Designing an antibody against a Psychrobacter PepSY domain

The binder covers a surface where a helix meets neighbouring strands and loops, mixing positively charged side chains with nonpolar ones. The target is a PepSY domain-containing protein from Psychrobacter, possibly just one domain of it, and the binder is an antibody Fv. Nothing here is measured: all structures and effects on binding are computed.

Target sequence: MLNPRNNKRYKNDDIEDSIKRDSRYPAIKQRAVNKVRSMGYRVEDIEFEEKNGRGVFEIEAKRGSQEYEILLGYPNLNVIKIEKD

Starting design: VH: EVQLVESGGGLVQPGGSLRLSCVASGLTFGDYTMSWVRQAPGKGLEWVSAILIEYGDTYYSDSVKGRFTISRDSSMNTLYLQMDSLRVEDTAVYFCARLQLRFLPGDDDDDDETAYWGQGTLVTVSS VL: QSVVTQPPSVSAAPGQKVTISCSGGSFDDDDDLVSWYQQLPGTAPKLLIYDNNKRASGIPDRFSGSKSGTSATLDITGLQTGDEADYYCGTDEEFIIRVVFGGGTKLTVL

Co-folded model of the target and the binder:
């Protein structure tokens, strides 16, 4: 096994991949989708990214004919941003 | 059949406290936003507070922020409104409501097609 | 807070049509969706219209809603004495969660 702790070579994608391998990740992702639905949106897409040293879900959503971008923090699903596209 | 039943209203002096309850039947708590809406005697509807039941995020009107606390007990299908530092202006019928319709995956027109309101509980704040 | 304005009262004879308007500063935004509620005397409100123009379950098609720009309307045709009630529009201020109600319109059926 290659040593995953070569810290000089870690990037956003490496942190992202580590979180995606966490056994809790699939359930937390589904909860993110469900949270946005509970707020009254139709969920179109969800991606996970690292921003400013922390994981976030980036969610494309609709209400009526309007599209939105919603950011939820990982793992607590705090609402970071809701923005019209 | 969906029913929302409020209780806990009554007469209280200014500065006092009351806790309102709303018990839901015929719907599963979890994936809904639940709200309190009030109506002063002879006046219109005023949104008070909401909570994302499963997630715990809470929202308040400016008129009650810092004095009222919305909460829930999902195991009992019950919504609460703790009202502290009550004022005469808080006198109203308080309705529990599910105002927001939820969209299910795959069909944006096939979700819940109505809102639900309880019949209300009267809170009178008088010295 | 935004103010959502409705006429305080409207009246019409049985069988006729009435139009109730709803307007406010928050209607500048295309993402503002309007709902309409009926409150019969001494009862809880009931949803009539959601998402500007969709009828809630069980609502007859003589109730219809529309929204254009900064204004929304509720149309009631074939008026019946049982339609005598207060009517409220509602719209969101913080993306969907907070609802701002109009002041209400008392419909009298003469």
């Amino acid at each position: 096994m290659l040593n995953p702790r070569n810290n000089k070579r870690y990037k956003n994608d490496d942190i992202e991949d580590s979180i995606k391998r966490d056994s809790r990740y699939p359930a937390i992702k589904q909860r993110a989708v469900n949270k946005v639905r509970s707020m009254g949106y139709r969920v179109e897409d969800i991606e996970f990214e690292e921003k400013n040293g922390r994981g976030v879900f980036e969610i494309e959503a609709k209400r009526g004919s309007q599209e939105y971008e919603i950011l939820l923090g990982y793992p607590n699903l705090n609402v970071i941003k809701i923005e019209k596209d | 059949e969906v029913q929302l039943v409020e209780s806990g209203g009554g007469l209280v002096q200014p500065g006092g406290s009351l806790r309102l309850s709303c018990v839901a039947s015929g719907l599963t708590f979890g994936d809904y936003t639940m709200s309190w809406v009030r109506q002063a005697p002879g006046k219109g509807l005023e949104w008070v507070s909401a909570i994302l039941i499963e997630y715990g995020d809470t929202y308040y009107s400016d008129s009650v922020k810092g004095r009222f606390t919305i909460s829930r007990d999902s195991s009992m299908n019950t919504l609460y409104l703790q009202m502290d530092s009550l004022r005469v202006e808080d006198t109203a019928v308080y309705f529990c409501a599910r105002l927001q319709l939820r969209f299910l995956p795959g069909d944006d027109d096939d979700d819940d097609e109505t809102a639900y309101w309880g019949q209300g509980t009267l809170v009178t704040v008088s010295s | 807070q935004s103010v959502v304005t409705q006429p305080p009262s409207v009246s019409a004879a049985p069988g006729q049509k009435v139009t109730i308007s709803c307007s406010g500063g928050s209607f500048d935004d295309d993402d503002d969706l309007v709902s309409w509620y009926q409150q019969l005397p001494g009862t809880a409100p009931k949803l009539l219209i959601y998402d500007n123009n969709k009828r809630a379950s069980g609502i007859p098609d003589r109730f219809s809603g529309s929204k254009s720009g900064t204004s929304a309307t509720l149309d009631i045709t074939g008026l019946q004495t049982g339609d005598e009630a207060d009517y409220y529009c509602g719209t969101d201020e913080e993306f969907i969660i907070r609802v701002v109600f109009g002041g209400g319109t008392k419909l009298t059926v003469l």

H: and L: mark the binder's heavy and light chains, each numbered sequentially, and unprefixed residues are the target's. Each round alters the working design, the best so far.

Round 1 swaps L:Phe95 to Pro and L:Ile96 to His in CDR-L3. The phenylalanine rests on Ile82, the isoleucine on Gly40, Tyr41 and Arg63. Is this an improvement?

Result: Yes, a predicted improvement, and both swaps stay. L:Pro95 only grazes the target, while L:His96 lies against Tyr41 and Arg63 and hydrogen-bonds to Tyr68. That bond or a stiffer loop may be responsible.

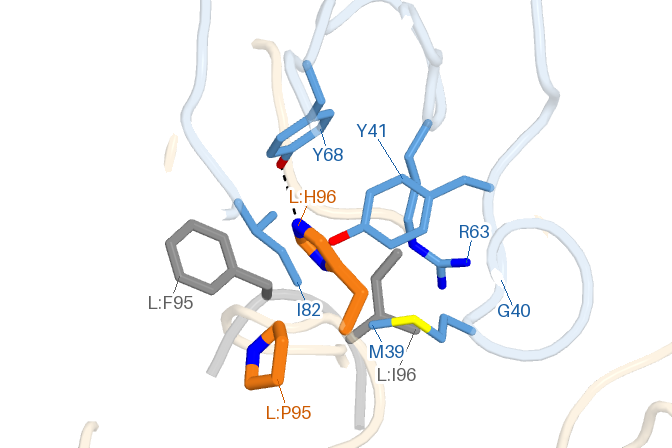
L:Phe95 to Pro and L:Ile96 to His near Tyr41, Arg63, Tyr68 and Ile82, with old side chains gray, new ones orange and target residues blue. The close-ups each come from a single predicted structure, whose polar contacts are dashed; the text follows the consensus of the predictions, so the two can differ.

Round 2 swaps L:Pro95 to Leu and L:His96 to Ile, replacing the residues just introduced. Is affinity expected to increase?

Result: No, a large decrease is expected. L:Leu95 reaches Ile82 and L:Ile96 meets Met39, Gly40 and Arg63, but the Tyr68 bond is gone. Nonpolar contact apparently cannot replace what the previous pair provides.

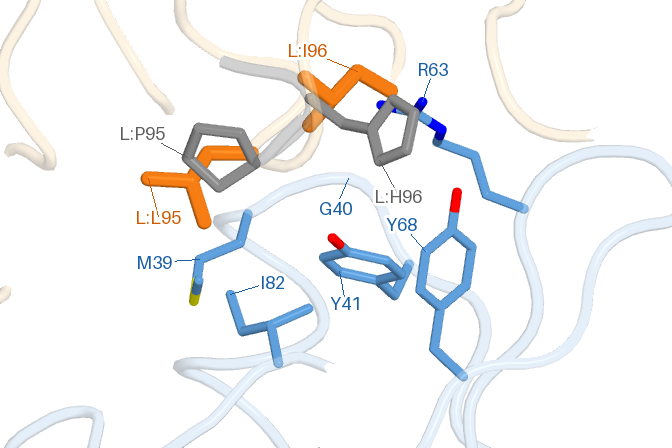
L:Pro95 to Leu and L:His96 to Ile near Met39, Arg63, Tyr68 and Ile82.

Round 3 swaps H:Ile53 to Val, H:Phe103 to Tyr, L:Asp92 to Leu and L:Glu94 to Pro. H:Ile53 has no steady contact, H:Phe103 brushes Arg37 and Gly40, and the acids form salt bridges, L:Asp92 with Arg63 and L:Glu94 with Lys84. Should we worry about binding?

Result: No, it is predicted to improve, and all four stay. H:Tyr103 meets Arg42, L:Leu92 and L:Pro94 lie against Arg63, and L:Pro94 also touches Tyr68. Packing may outweigh the two exposed salt bridges, though no swap is isolated. L:His96 loses its Tyr68 bond, so that bond seems dispensable.

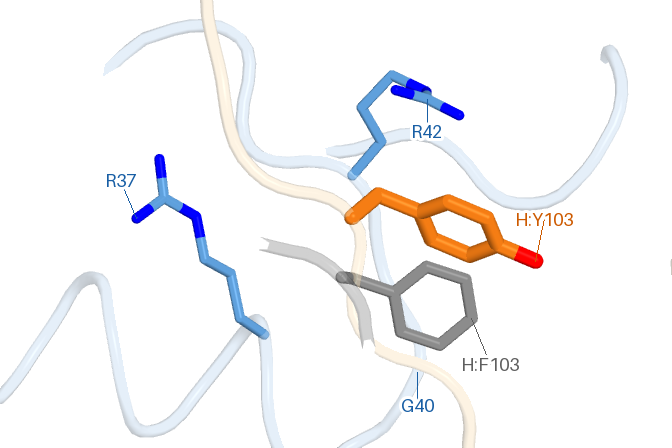
H:Phe103 to Tyr near Arg37, Gly40 and Arg42.

Round 4 swaps H:Arg102 to Ser and L:Pro94 to Glu. The arginine, in CDR-H3, leans on Ser38, and the proline on Arg63 and Tyr68. Is this a gain or a loss?

Result: A predicted loss. Both newcomers merely skim the target, and L:Glu94 does not recover its salt bridge. Reduced packing at either site could be the cause.

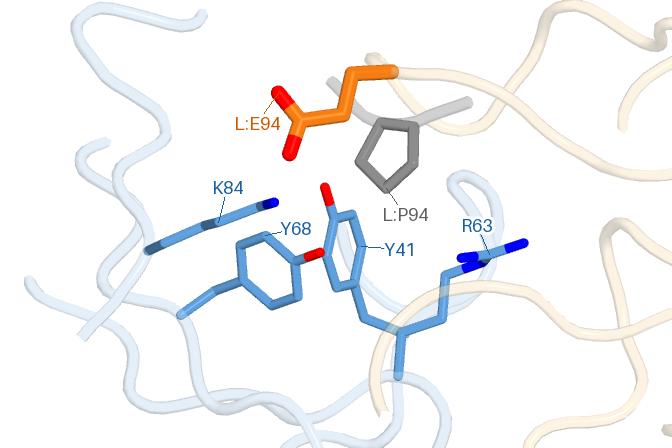
L:Pro94 to Glu near Arg63, Tyr68 and Lys84.

Round 5 swaps H:Tyr55 to Asp, L:Asp31 to Glu, L:Leu33 to Thr and L:Pro95 to Trp. The CDR-H2 tyrosine lies along Arg31, Asn34 and Lys35, hydrogen-bonding to the helix backbone. L:Asp31 pairs with Lys84, L:Leu33 touches Arg63, and L:Pro95 touches Ile82. How do these swaps rate?

Result: Most likely very harmful, as the model no longer places the binder reliably. Losing the tyrosine's broad contact is one plausible cause among four.

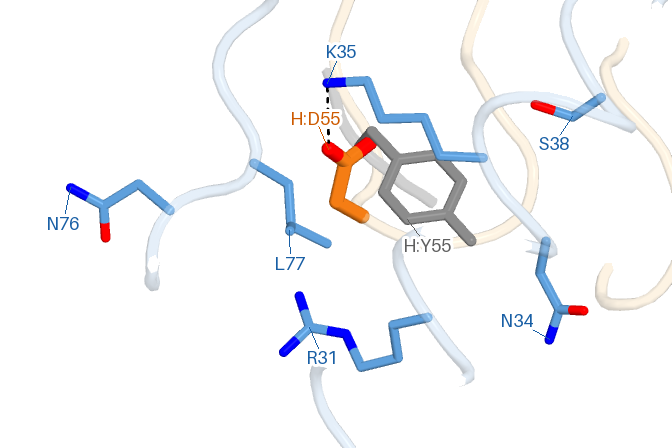
H:Tyr55 to Asp near Arg31, Asn34, Lys35 and Leu77.

Round 6 swaps H:Asp31 to Leu, H:Asp57 to Leu and L:Leu92 to Ile. H:Asp31 grazes Asn34 and Ser38, H:Asp57 forms a salt bridge with Lys35, and L:Leu92 rests on Arg63. Would you expect the hold to loosen?

Result: Yes, greatly in the prediction, with no dependable binding position. Removing two acids facing a basic helix may be to blame, though the branched isoleucine could contribute.

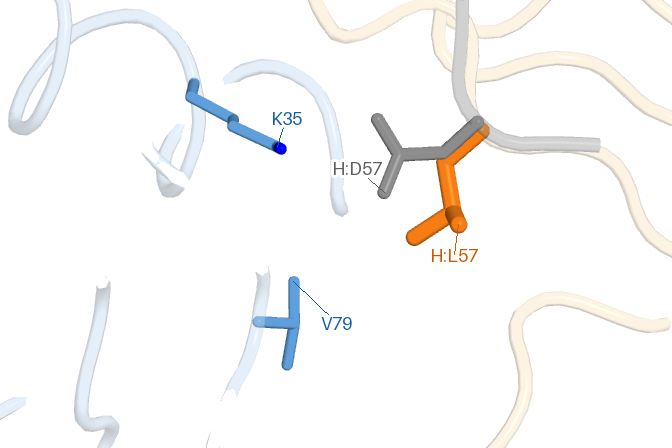
H:Asp57 to Leu near Lys35 and Val79, with the variant laid onto the earlier design's pose.

Round 7 swaps H:Gly30 to Asn, H:Arg102 to Ile and L:Asp32 to Asn. The glycine has no steady contact, the arginine meets Ser38, and the aspartate brushes Arg63. Does this improve on the working design?

Result: Yes, an improvement is predicted, and all three stay. Neither asparagine holds the target, H:Ile102 lightly touches Arg37 through Gly40, and the backbone of H:Leu101 gains a hydrogen bond to Arg63. Removing a positive charge near Arg37 may help, but the credit cannot be divided.

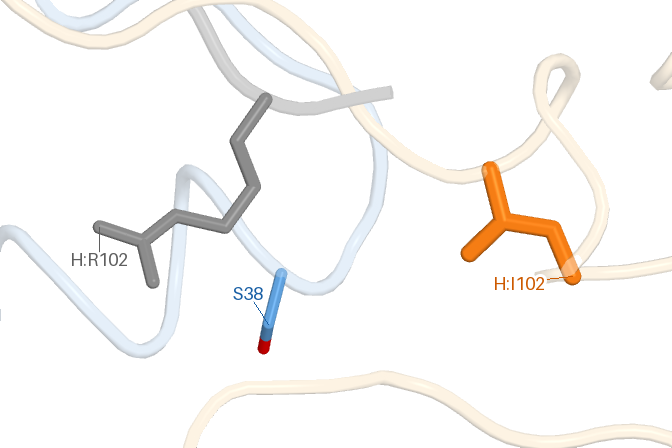
H:Arg102 to Ile near Ser38, with the old binder laid onto the new pose.

Round 8 swaps H:Glu113 to Tyr, L:His96 to Ser and L:Ile97 to Asn. The glutamate has no steady contact, the histidine now just grazes Ile82, and the isoleucine sits against Met39. Is higher affinity expected?

Result: No, a large drop is expected. L:Asn97 scarcely reaches Met39, and the other two make no steady contact. A polar amide is probably a poor partner for methionine.

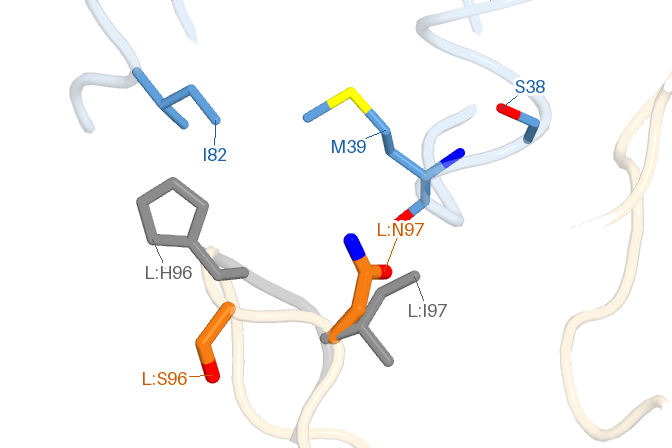
L:His96 to Ser and L:Ile97 to Asn near Ser38, Met39 and Ile82.

Round 9 swaps only L:His96 to Ser and L:Ile97 to Asn, beside Ile82 and Met39 respectively. Is there cause for concern?

Result: Yes, binding is predicted to worsen sharply. Contact with Met39 fades again, and the light-chain pair suffices for the loss without H:Tyr113.

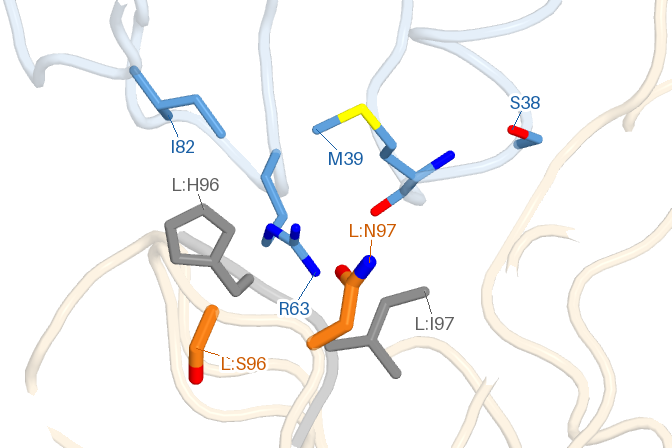
L:His96 to Ser and L:Ile97 to Asn near Met39, Arg63 and Ile82.

Round 10 swaps H:Leu101 to Arg and L:Ile97 to Asn. The leucine's backbone bonds to Arg63, and the isoleucine covers Met39. Gain or loss?

Result: A large predicted loss. H:Arg101 has no steady contact, and L:Asn97 only brushes Met39. The decline comes with L:His96 intact, which points toward the asparagine.

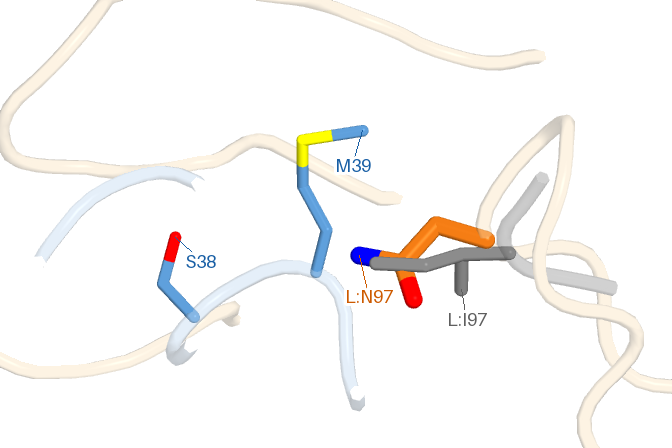
L:Ile97 to Asn near Ser38 and Met39.

Round 11 swaps H:Glu113 to Tyr, which lacks a target partner, and L:Ile97 to Asn, beside Met39. How does this pair rate?

Result: Very harmful, the model suggests. H:Tyr113 stays clear of the target while the Met39 contact weakens, again implicating L:Asn97.

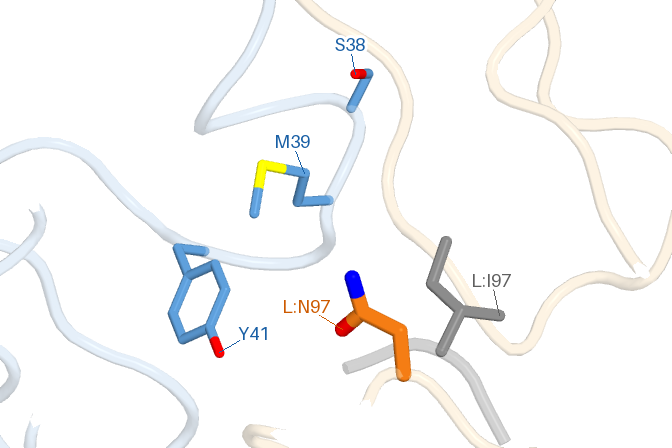
L:Ile97 to Asn near Ser38, Met39 and Tyr41.

Round 12 swaps H:Glu54 to Ile, H:Ile102 to Ala, H:Leu104 to Phe and L:Leu92 to Arg. The glutamate forms a salt bridge with Arg31, H:Ile102 and H:Leu104 skim the helix around Arg37, and L:Leu92 rests on Arg63. Does the hold loosen?

Result: Yes, it is predicted to loosen greatly. H:Phe104 settles against Arg37, but the salt bridge disappears and L:Arg92 puts a positive charge beside Arg63. Both charge changes probably hurt.

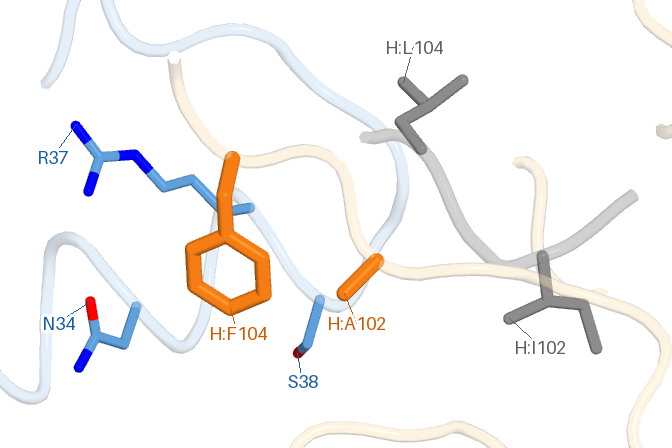
H:Ile102 to Ala and H:Leu104 to Phe near Asn34, Arg37 and Ser38, with the old binder laid onto the new pose.

Round 13 swaps H:Leu101 to Arg, L:Ile97 to Asn and L:Val99 to Trp. The first two old residues meet Arg63 and Met39, while the valine has no steady contact. Is this an improvement?

Result: No, it is a large predicted step backward. L:Trp99 finds no partner. L:Asn97 does lie against Met39 here, so the contact's chemistry may matter more than mere proximity.

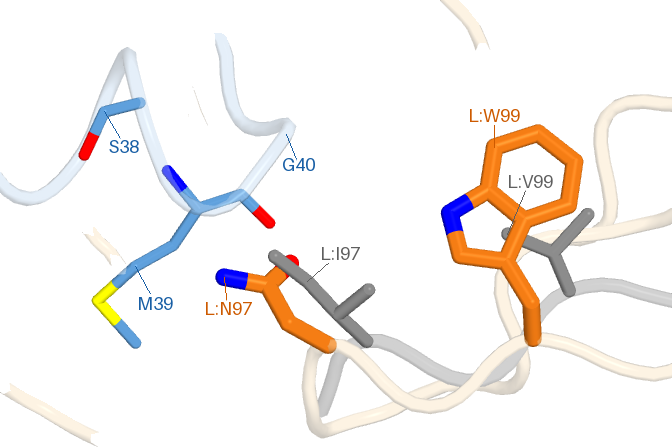
L:Ile97 to Asn and L:Val99 to Trp near Ser38, Met39 and Gly40.

Round 14 swaps H:Leu101 to Arg, L:His96 to Ser and L:Val99 to Trp. These positions supply the backbone bond to Arg63, a light touch on Ile82 and no steady contact, respectively. Should affinity rise?

Result: No, little change is expected, and the working design stands. H:Arg101 grazes Arg37 and Gly40, and the other two hold nothing. Each swap has accompanied L:Asn97 in a large loss, yet together they are tolerated with L:Ile97 present, strong indirect evidence that the isoleucine matters.

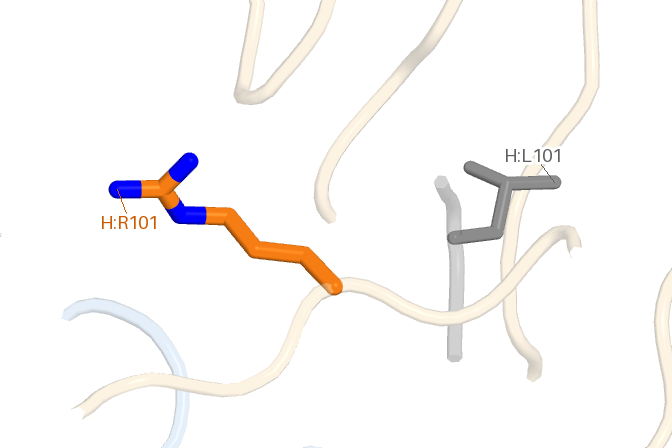
H:Leu101 to Arg, with the old binder laid onto the new pose and no target residue close enough to draw.

Round 15 swaps H:Tyr55 to Phe and L:Pro95 to Tyr. The tyrosine lies on the helix and Leu77, bonding to the backbone of Arg31 and Lys35. The proline touches Ile82, and its backbone bonds to Tyr41. Should we worry about this pair?

Result: Yes, binding is predicted to worsen. H:Phe55 keeps the packing but lacks the bonding hydroxyl. L:Tyr95 reaches Tyr68, Ile82 and Lys84 but loses the Tyr41 bond. Either loss could explain the decline.

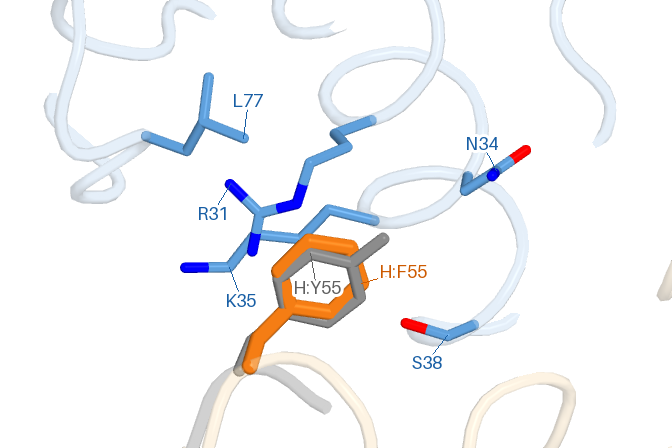
H:Tyr55 to Phe near Arg31, Asn34, Lys35 and Leu77.

The best design is the one from round 7, carrying the swaps of rounds 1, 3 and 7. It is predicted to bind far better than the start, with a confidently modelled interface.

Final design: VH: EVQLVESGGGLVQPGGSLRLSCVASGLTFNDYTMSWVRQAPGKGLEWVSAILVEYGDTYYSDSVKGRFTISRDSSMNTLYLQMDSLRVEDTAVYFCARLQLIYLPGDDDDDDETAYWGQGTLVTVSS VL: QSVVTQPPSVSAAPGQKVTISCSGGSFDDDDNLVSWYQQLPGTAPKLLIYDNNKRASGIPDRFSGSKSGTSATLDITGLQTGDEADYYCGTLEPPHIRVVFGGGTKLTVL

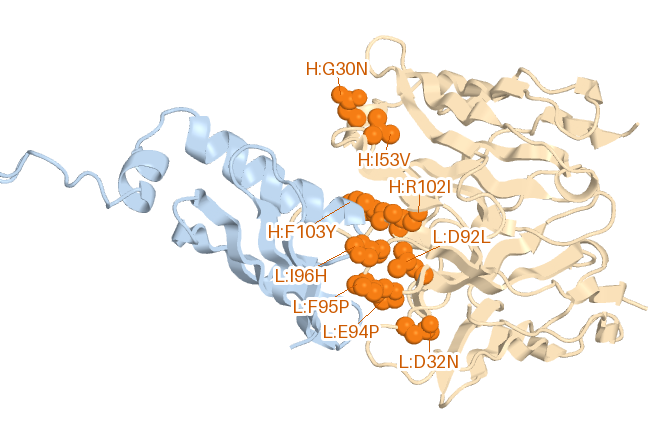
The whole final complex, with the target pale blue, the binder pale orange and side chains that differ from the start as orange spheres.

Along the target's helix, the predictions favor acids at H:54 and H:57 facing Arg31 and Lys35, with H:Tyr55 supplying both a ring and a hydroxyl. At Met39 they favor nonpolar L:Ile97, the best-supported preference. Around Arg63 they favor uncharged packing from L:Leu33, L:Leu92 and L:Pro94, with L:Pro95 beside Tyr41 and Ile82 and L:Asp31 pairing with Lys84. They argue against asparagine at L:97, positive charge at L:92, removing the CDR-H2 acids or hydroxyl, and replacing either proline, although every such swap is tested only alongside others.